Mutational analysis of a nanobody designed against a PepSY-like protein

The target is a beta-lactamase-inhibitor-like, PepSY-like protein from Chitinophagaceae.

Target sequence: MKKLFIAAAMLVSLSSFAGPGVDEELERHFRETFPAANAIKWYDSKEGYEVFFTLNNIQCRIQYDADGTMKTMRRDYTKESLPMFITGAVNKKYPGKKIFGVTELTTPSGLQYHIVLQDEKSWYFVDGTSGGDLSLNHKLHKN

Starting nanobody sequence: QVQLQESGGGLVQPGGSLRLSCAASGTFTMSDDVGWYRQAPGKERELVASILRFGVKVYAESVEGRFTISRDNVKNTLYLQMNSLKPEDTAMYYCRDAFTRSWGQGTQVTVSS

Folding the sequences together gives this model.
Amino acid sequence: MKKLFIAAAMLVSLSSFAGPGVDEELERHFRETFPAANAIKWYDSKEGYEVFFTLNNIQCRIQYDADGTMKTMRRDYTKESLPMFITGAVNKKYPGKKIFGVTELTTPSGLQYHIVLQDEKSWYFVDGTSGGDLSLNHKLHKN
Amino acid sequence: QVQLQESGGGLVQPGGSLRLSCAASGTFTMSDDVGWYRQAPGKERELVASILRFGVKVYAESVEGRFTISRDNVKNTLYLQMNSLKPEDTAMYYCRDAFTRSWGQGTQVTVSS
Repeated sequence: MKKLFIAAAMLVSLSSFAGPGVDEELERHFRETFPAANAIKWYDSKEGYEVFFTLNNIQCRIQYDADGTMKTMRRDYTKESLPMFITGAVNKKYPGKKIFGVTELTTPSGLQYHIVLQDEKSWYFVDGTSGGDLSLNHKLHKN
Repeated sequence: QVQLQESGGGLVQPGGSLRLSCAASGTFTMSDDVGWYRQAPGKERELVASILRFGVKVYAESVEGRFTISRDNVKNTLYLQMNSLKPEDTAMYYCRDAFTRSWGQGTQVTVSS
């Protein structure tokens, strides 16, 4: 009985001590989830935490809320890491255009893609769903 | 939530210059794929300039050669240097990364004699 509620008060004090601005338990959980992550850099604020890291040569970032719950995960990569189903959809809808880069965003509501395509004359900014539905957001002429 | 704040707008004469700034609030960092957008009264919002992966800079044809996008990763700040301003550049200007879903208040640029 006596230990249950004194420990809660001490945990509050210890959480304010967290070194690089993130508590020790969140960092440990992160390391257990992503043991191969490197180039790890943490940022904190009153609204939550953000971690930047590299995993398998993919630039990643995770936003956590203040209680340590993951809200978003973002991965920035090139066509080699784009799922083949999505690459196929791109090639079908935008034949002859090259994939320049992909930003992948995962939230509680699902996974989205922002795909930059190019040809000799233009840049194409394409939004995609996990189901392969693609829509053109913007187009810019190259100079 | 990460919020982006635009600043540096104002009233300027044709041919003048302004430098817009975009800073992320708190400690959160903007993505590698960031850009400036604008919306003139009665018109749809358009992409003005963007920095893409590998530092590639792209511009709308209407501003090419007059506007320069840049980024200071130490200050976590995106800039738009606008030179040789024209009345048609009058708009509310917004910064945004690829997945920001809401627009901030922006910063008004008005080019008028």

All structures and binding outcomes here are predictions from modeled complexes, not measurements.

(1) F28I+R53S+F99Y is made on the starting nanobody, the initial template. Binder Phe28 in CDR1 rests against target Tyr49 and Glu50, and Arg53 in CDR2 meets target Tyr77 and forms a salt bridge with Asp76. In CDR3, Phe99 contacts target Arg74, Thr103, Leu105, Gln112 and His114. The variant comes out far behind in the prediction and cannot be placed reliably. Losing arginine's long side chain may matter, but the mutations cannot be separated.

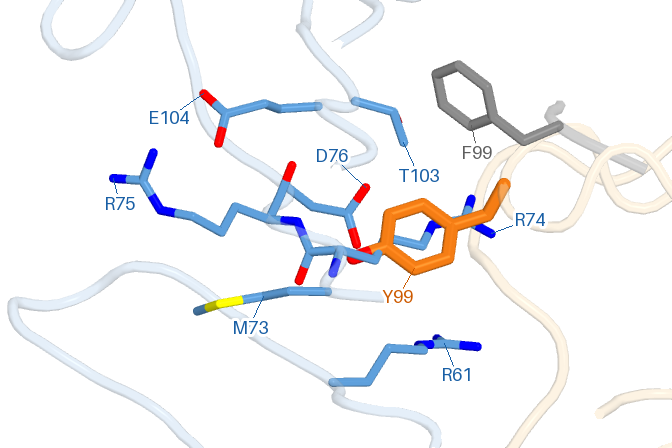
F99Y overlaid on the template pose near target Arg74, Asp76 and Thr103, with the old side chain gray, the new one orange and target residues blue. Here and below, any dashes link polar atoms that lie close in one sampled model; the discussion ignores those that don't recur across predictions.

(2) F28I+D32N+F99Y repeats both phenylalanine mutations and changes binder Asp32, which lies near the like-charged target Asp76. The prediction puts it about level with the template, which is retained. Asn32 hydrogen-bonds to target Asp76, Ile28 grazes target Arg61, and Tyr99 meets target Arg74 and Leu105. As the pose shifts, binder Asp97 gains a salt bridge to target Arg61, while Arg53 loses its bridge and Thr29 its backbone hydrogen bond to target Glu50. Gains and losses plausibly cancel.

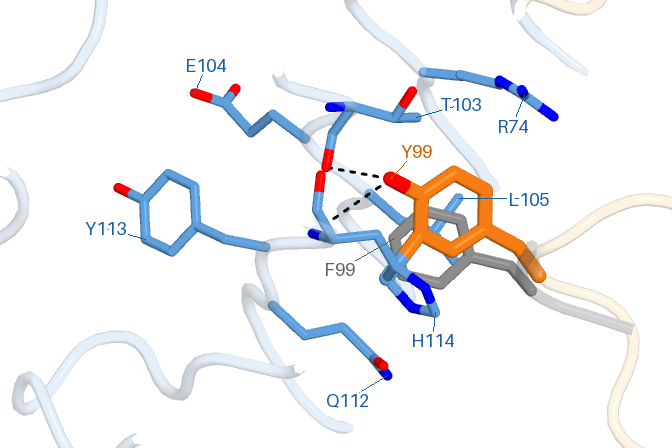
F99Y beside target Arg74, Thr103, Leu105 and His114.

(3) T29G+Y59Q+R101N spans all three CDRs. Binder Thr29 contacts target Phe52 and bonds through its backbone to Glu50 and Arg61. Tyr59 brushes target Leu140 and His141, and Arg101 brushes target Gln112. This variant falls far behind in the prediction, with no dependable pose. Glycine may loosen CDR1, although the other mutations could also be responsible.

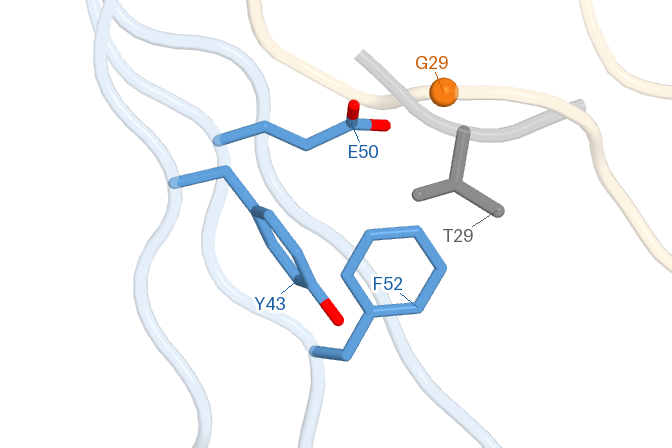
T29G overlaid on the template pose near target Tyr43, Glu50 and Phe52.

(4) L52M+V56H alters CDR2, where Leu52 and Val56 both lie against target Phe100 and Trp123, and Leu52 also reaches target Phe125. The pair comes out far behind in the prediction. Its contacts are uncertain, but flexible methionine or bulkier histidine may fit this aromatic patch poorly.

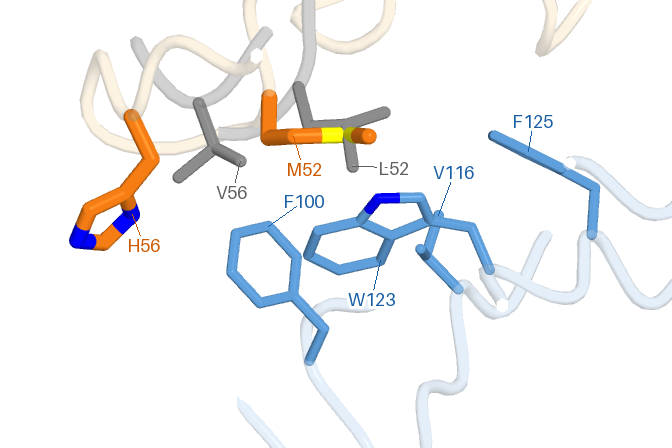
L52M+V56H with target Phe100, Trp123 and Phe125.

(5) D32S+L52N replaces the binder aspartate near target Asp76 and the leucine on the aromatic patch. In the prediction it ends far behind, without a well-defined placement. A likely cost is putting a polar amide where leucine covers nonpolar rings.

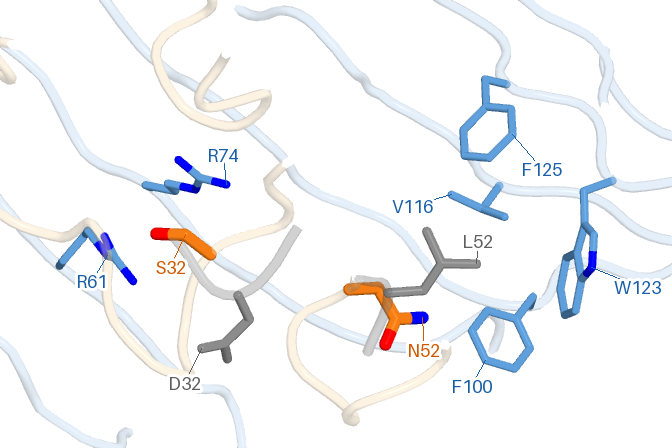
D32S+L52N overlaid on the template pose near target Arg74, Phe100, Trp123 and Phe125.

(6) T27I+S31M+V58I enlarges side chains in CDR1 and CDR2. Thr27 contacts target Tyr43 and Asp44, Ser31 hydrogen-bonds to target Arg74, and Val58 sits against target Trp123 and Leu140. The variant comes out behind in the prediction. No trustworthy pose emerges, and either the lost serine hydroxyl or the added bulk could contribute.

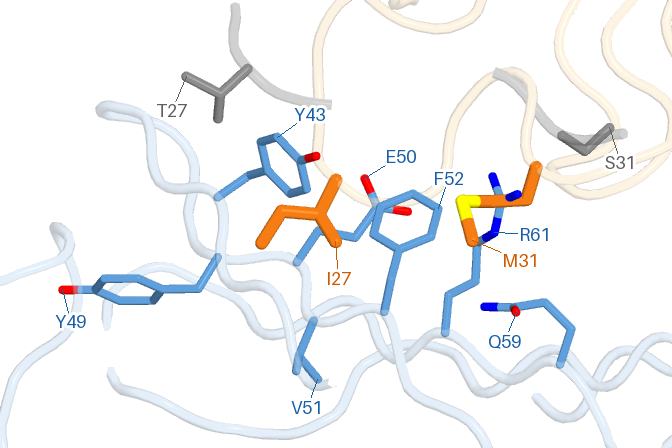
T27I+S31M overlaid on the template pose near target Tyr43, Glu50, Phe52 and Arg61.

(7) T27S+F54I changes binder Thr27, next to target Tyr43 and Asp44, and CDR2 Phe54, which only skims target Thr78 and Phe100. The prediction places it behind the template and leaves its position unresolved. Both side chains shrink, so some useful nonpolar contact may be lost.

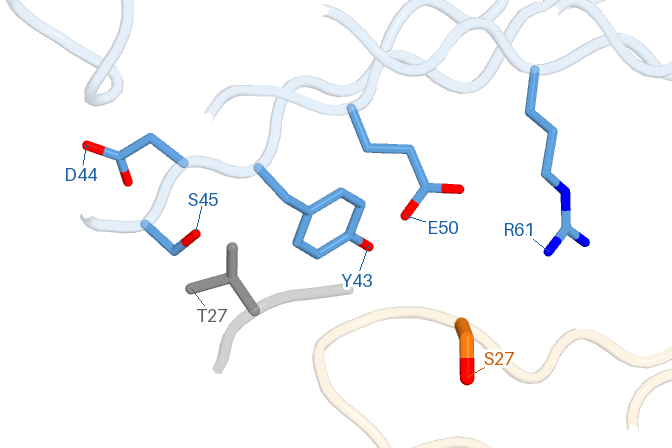
T27S overlaid on the template pose near target Tyr43 and Asp44.

(8) F28H+M30D+L52F affects binder Phe28, beside target Tyr49 and Glu50; binder Met30, whose backbone bonds to target Arg61; and binder Leu52, on the aromatic patch. It finishes behind in the prediction, with no reliable contacts to inspect. Phenylalanine may be too large at position 52, or the more polar CDR1 may be at fault.

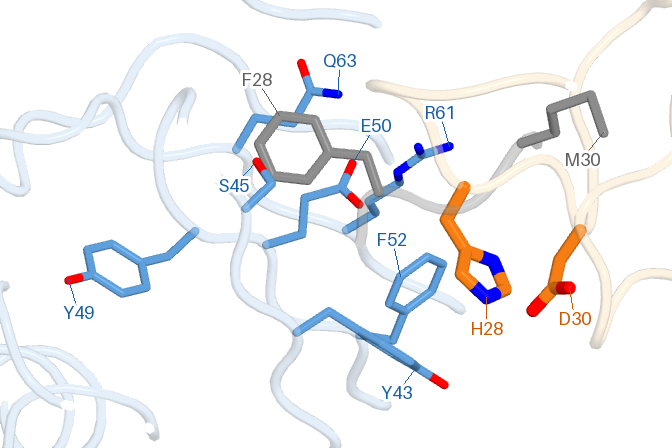
F28H+M30D with target Tyr49, Glu50 and Arg61.

(9) F28G+Y59F+D97A again changes Phe28, along with binder Tyr59, at the edge of target Leu140 and His141, and CDR3 Asp97, the salt-bridge partner of target Arg74. This combination comes out behind in the prediction, and its pose is uncertain. Alanine cannot pair with arginine and glycine adds loop flexibility, so either could be costly.

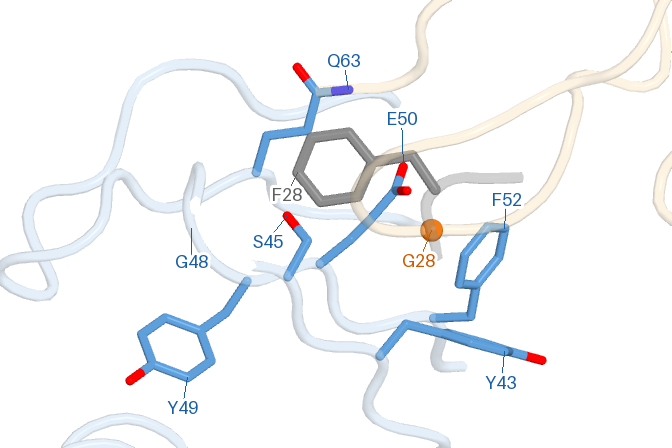
F28G overlaid on the template pose near target Tyr49 and Glu50.

(10) T27L+S31A replaces the CDR1 threonine against target Tyr43 and Asp44 and the serine bonded to target Arg74. The variant lands far behind in the prediction and has no settled placement. Together with variant 6, this suggests that a small hydroxyl-bearing residue is useful at one or both positions in this template.

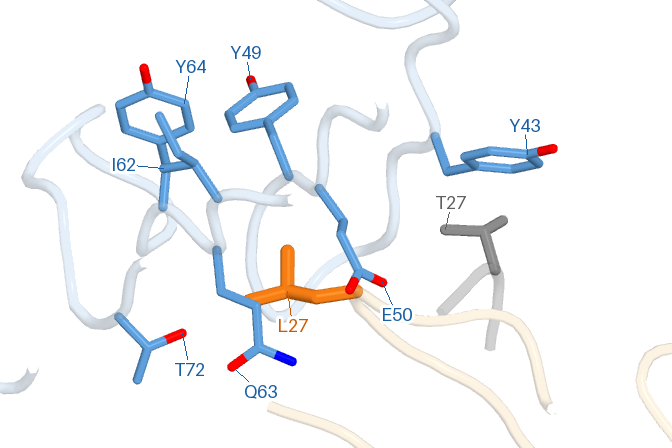
T27L overlaid on the template pose near target Tyr43, Tyr49 and Glu50.

(11) F28I+D32N+V58K combines the CDR1 mutations of variant 2 with replacement of the valine against target Trp123 and Leu140. It comes out far behind in the prediction, without a credible pose. Since variant 2 is level, suspicion falls on Lys58, a long, charged residue facing a nonpolar surface, although that variant also carries F99Y.

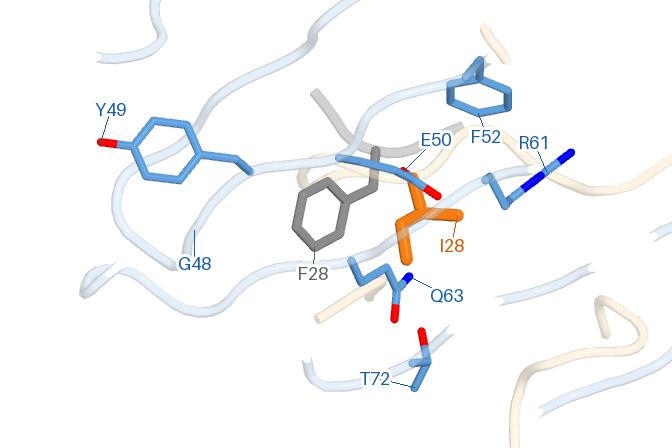
F28I overlaid on the template pose near target Tyr49, Glu50 and Arg61.

(12) F28L+T29V+V58W changes the CDR1 pair that meets target Tyr49, Glu50, Phe52 and Arg61, plus the same CDR2 valine. The prediction has it behind the template. Its contacts cannot be assigned, but after isoleucine and lysine, tryptophan adds to the impression that position 58 has little room.

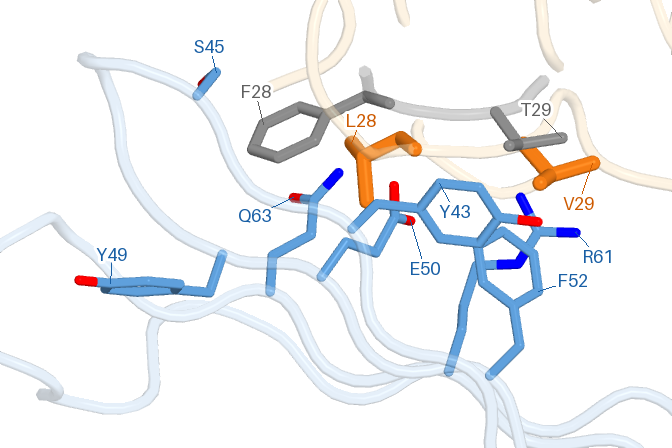
F28L+T29V overlaid on the template pose near target Tyr49, Glu50, Phe52 and Arg61.

(13) F28D+T29N changes only that CDR1 pair, both members of which contact target Glu50. The result is far behind in the prediction, with the binder's position in doubt. Asp28 may be repelled by the glutamate, and asparagine may cover target Phe52 less well than threonine does.

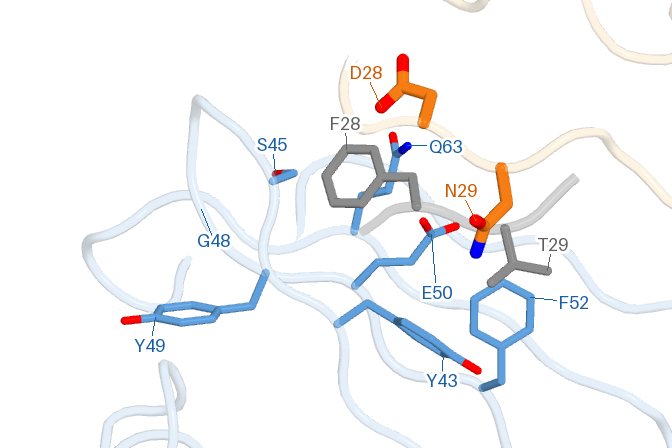
F28D+T29N with target Tyr49, Glu50 and Phe52.

(14) V56N+V58G replaces the CDR2 valines that flank target Trp123, with Val56 also touching target Phe100 and Val58 target Leu140. The variant comes out far ahead in the prediction and becomes the template. Asn56 keeps its aromatic neighbors, while Gly58 makes only glancing contact. The pose shifts: the backbone of binder Lys57 hydrogen-bonds to target Trp123, and binder Tyr59 bonds backbone to backbone with target His141, which framework Glu61 now touches. Binder Thr29 and Asp33 lose hydrogen bonds to target Glu50 and His114, respectively, and binder Tyr37 leaves target His138. Removing the side chain at 58 plausibly lets the backbone approach the target strands, though neither mutation is tested alone.

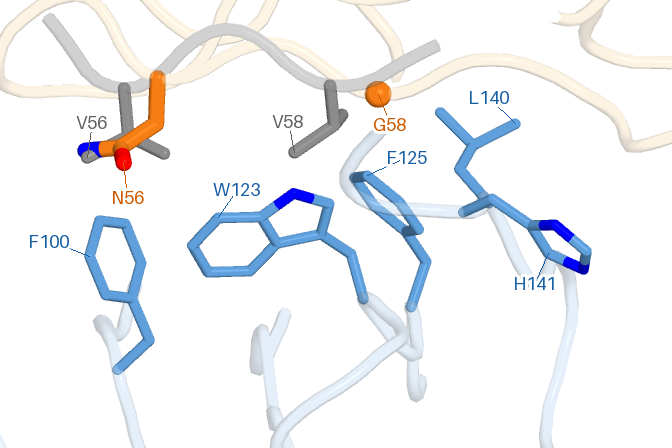
V56N+V58G with target Phe100, Trp123, Leu140 and His141.

(15) K57T+A98L+F99Y is made on this template, in which Lys57 bonds through its backbone to target Trp123, CDR3 Ala98 has no consistent partner, and Phe99 leans on target Arg74. The prediction puts the variant ahead, and its mutations are carried forward. Thr57 preserves the backbone bond, Leu98 reaches target Phe125, and Tyr99 lies against target Thr103 and His114. Leucine probably helps by covering more of the aromatic patch, but its share is not isolated.

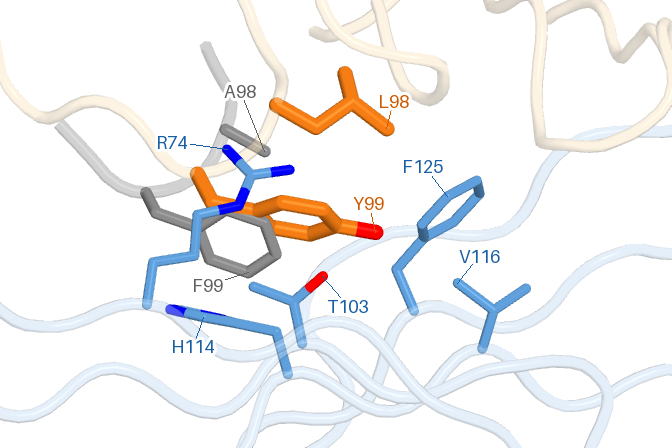
A98L+F99Y with target Arg74, Thr103, His114 and Phe125.

(16) L52I+Y59Q+R101N changes binder Leu52 on the aromatic patch; Tyr59, which bonds to target His141 and contacts Asn143; and CDR3 Arg101, which grazes target Gln112. It comes out far behind in the prediction. Ile52 keeps the same neighbors, Gln59 retains the backbone bond and hydrogen-bonds to target Asn143, and Asn101 has no lasting contact. However, the pose shifts, and despite gains elsewhere, binder Asp97 loses its salt bridge to target Arg74 and Leu98 leaves target Phe125. These CDR3 losses may explain the result. Y59Q+R101N also occurs in variant 3, which casts suspicion on that pair.

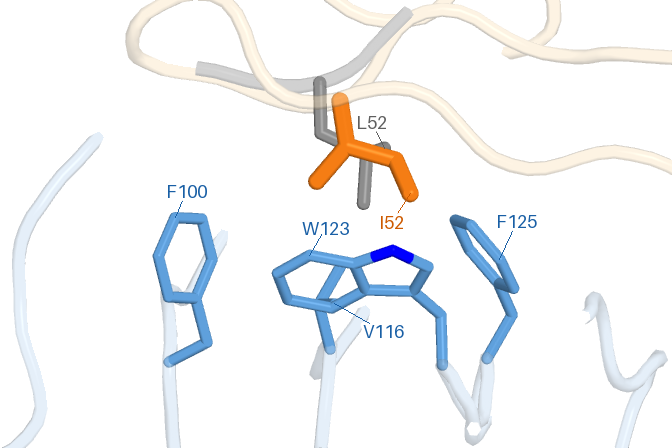
L52I with target Phe100, Val116, Trp123 and Phe125.

(17) G58D+Y99H+R101T is likewise made on variant 15. Gly58 lightly contacts target Trp123, Leu140 and His141, while in CDR3 Tyr99 rests on target Thr103 and His114 and Arg101 skims target Gln112. The prediction leaves this variant far behind. Asp58 hydrogen-bonds to target Asn143. His99 meets target His114 and Phe125 and bonds through its backbone to target Asn137, which Thr101 brushes. The shifted binder gains CDR1 contacts but loses those of Thr27 with target Tyr43, Leu47 with target His138, and Thr57 with target Trp123. A side chain at 58 may prevent the close approach of CDR2, although the CDR3 mutations could also move the binder.

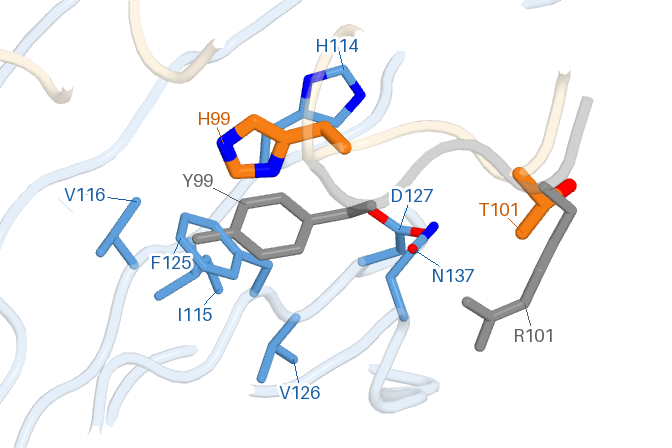
Y99H+R101T near target His114, Phe125 and Asn137, with the template overlaid on the variant's pose.

The best design overall is variant 15, which carries V56N+K57T+V58G+A98L+F99Y. It comes out far ahead of the starting nanobody in the prediction, and its interface is modeled with confidence.

Final sequence: QVQLQESGGGLVQPGGSLRLSCAASGTFTMSDDVGWYRQAPGKERELVASILRFGNTGYAESVEGRFTISRDNVKNTLYLQMNSLKPEDTAMYYCRDLYTRSWGQGTQVTVSS

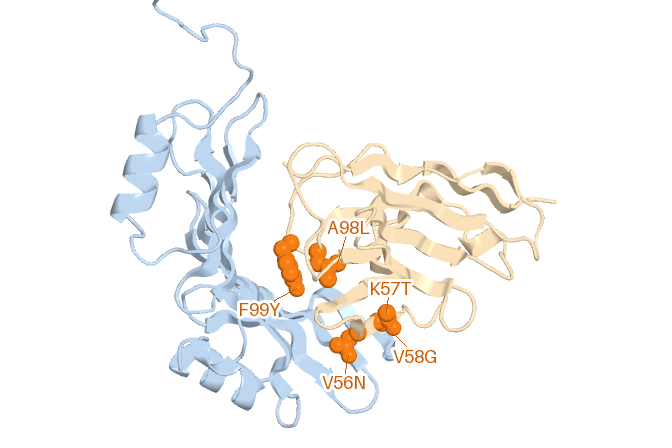
The whole final complex, with the target pale blue, the binder pale orange and side chains that differ from the start as orange spheres.

The predictions favor a binder that covers the target's aromatic patch of Phe100, Trp123 and Phe125. Leucines at binder positions 47, 52 and 98 supply nonpolar contact, supported by Phe54 and Asn56. Glycine at 58, introduced with Asn56, appears to let the backbone at 57 and 59 hydrogen-bond to target Trp123 and His141.

Beside the patch, the favored design matches charges, pairing binder Arg53 with target Asp76 and binder Asp97 with target Arg74. Arg53 also hydrogen-bonds to target Tyr77, Val102 and Thr103. A tyrosine ring at 99 covers target Thr103 and His114, framework Glu61 and Glu64 meet target His141, and a small threonine at 27 meets target Tyr43.

The predictions disfavor variants that replace Leu52, put bulk or charge at 58, change Thr27 or Thr29, or remove Arg53, Asp97 or the lightly contacting Arg101. Because every variant combines mutations, these preferences at individual positions remain inferences. New hydrogen bonds alone do not ensure better predicted binding when a shift in pose breaks existing contacts.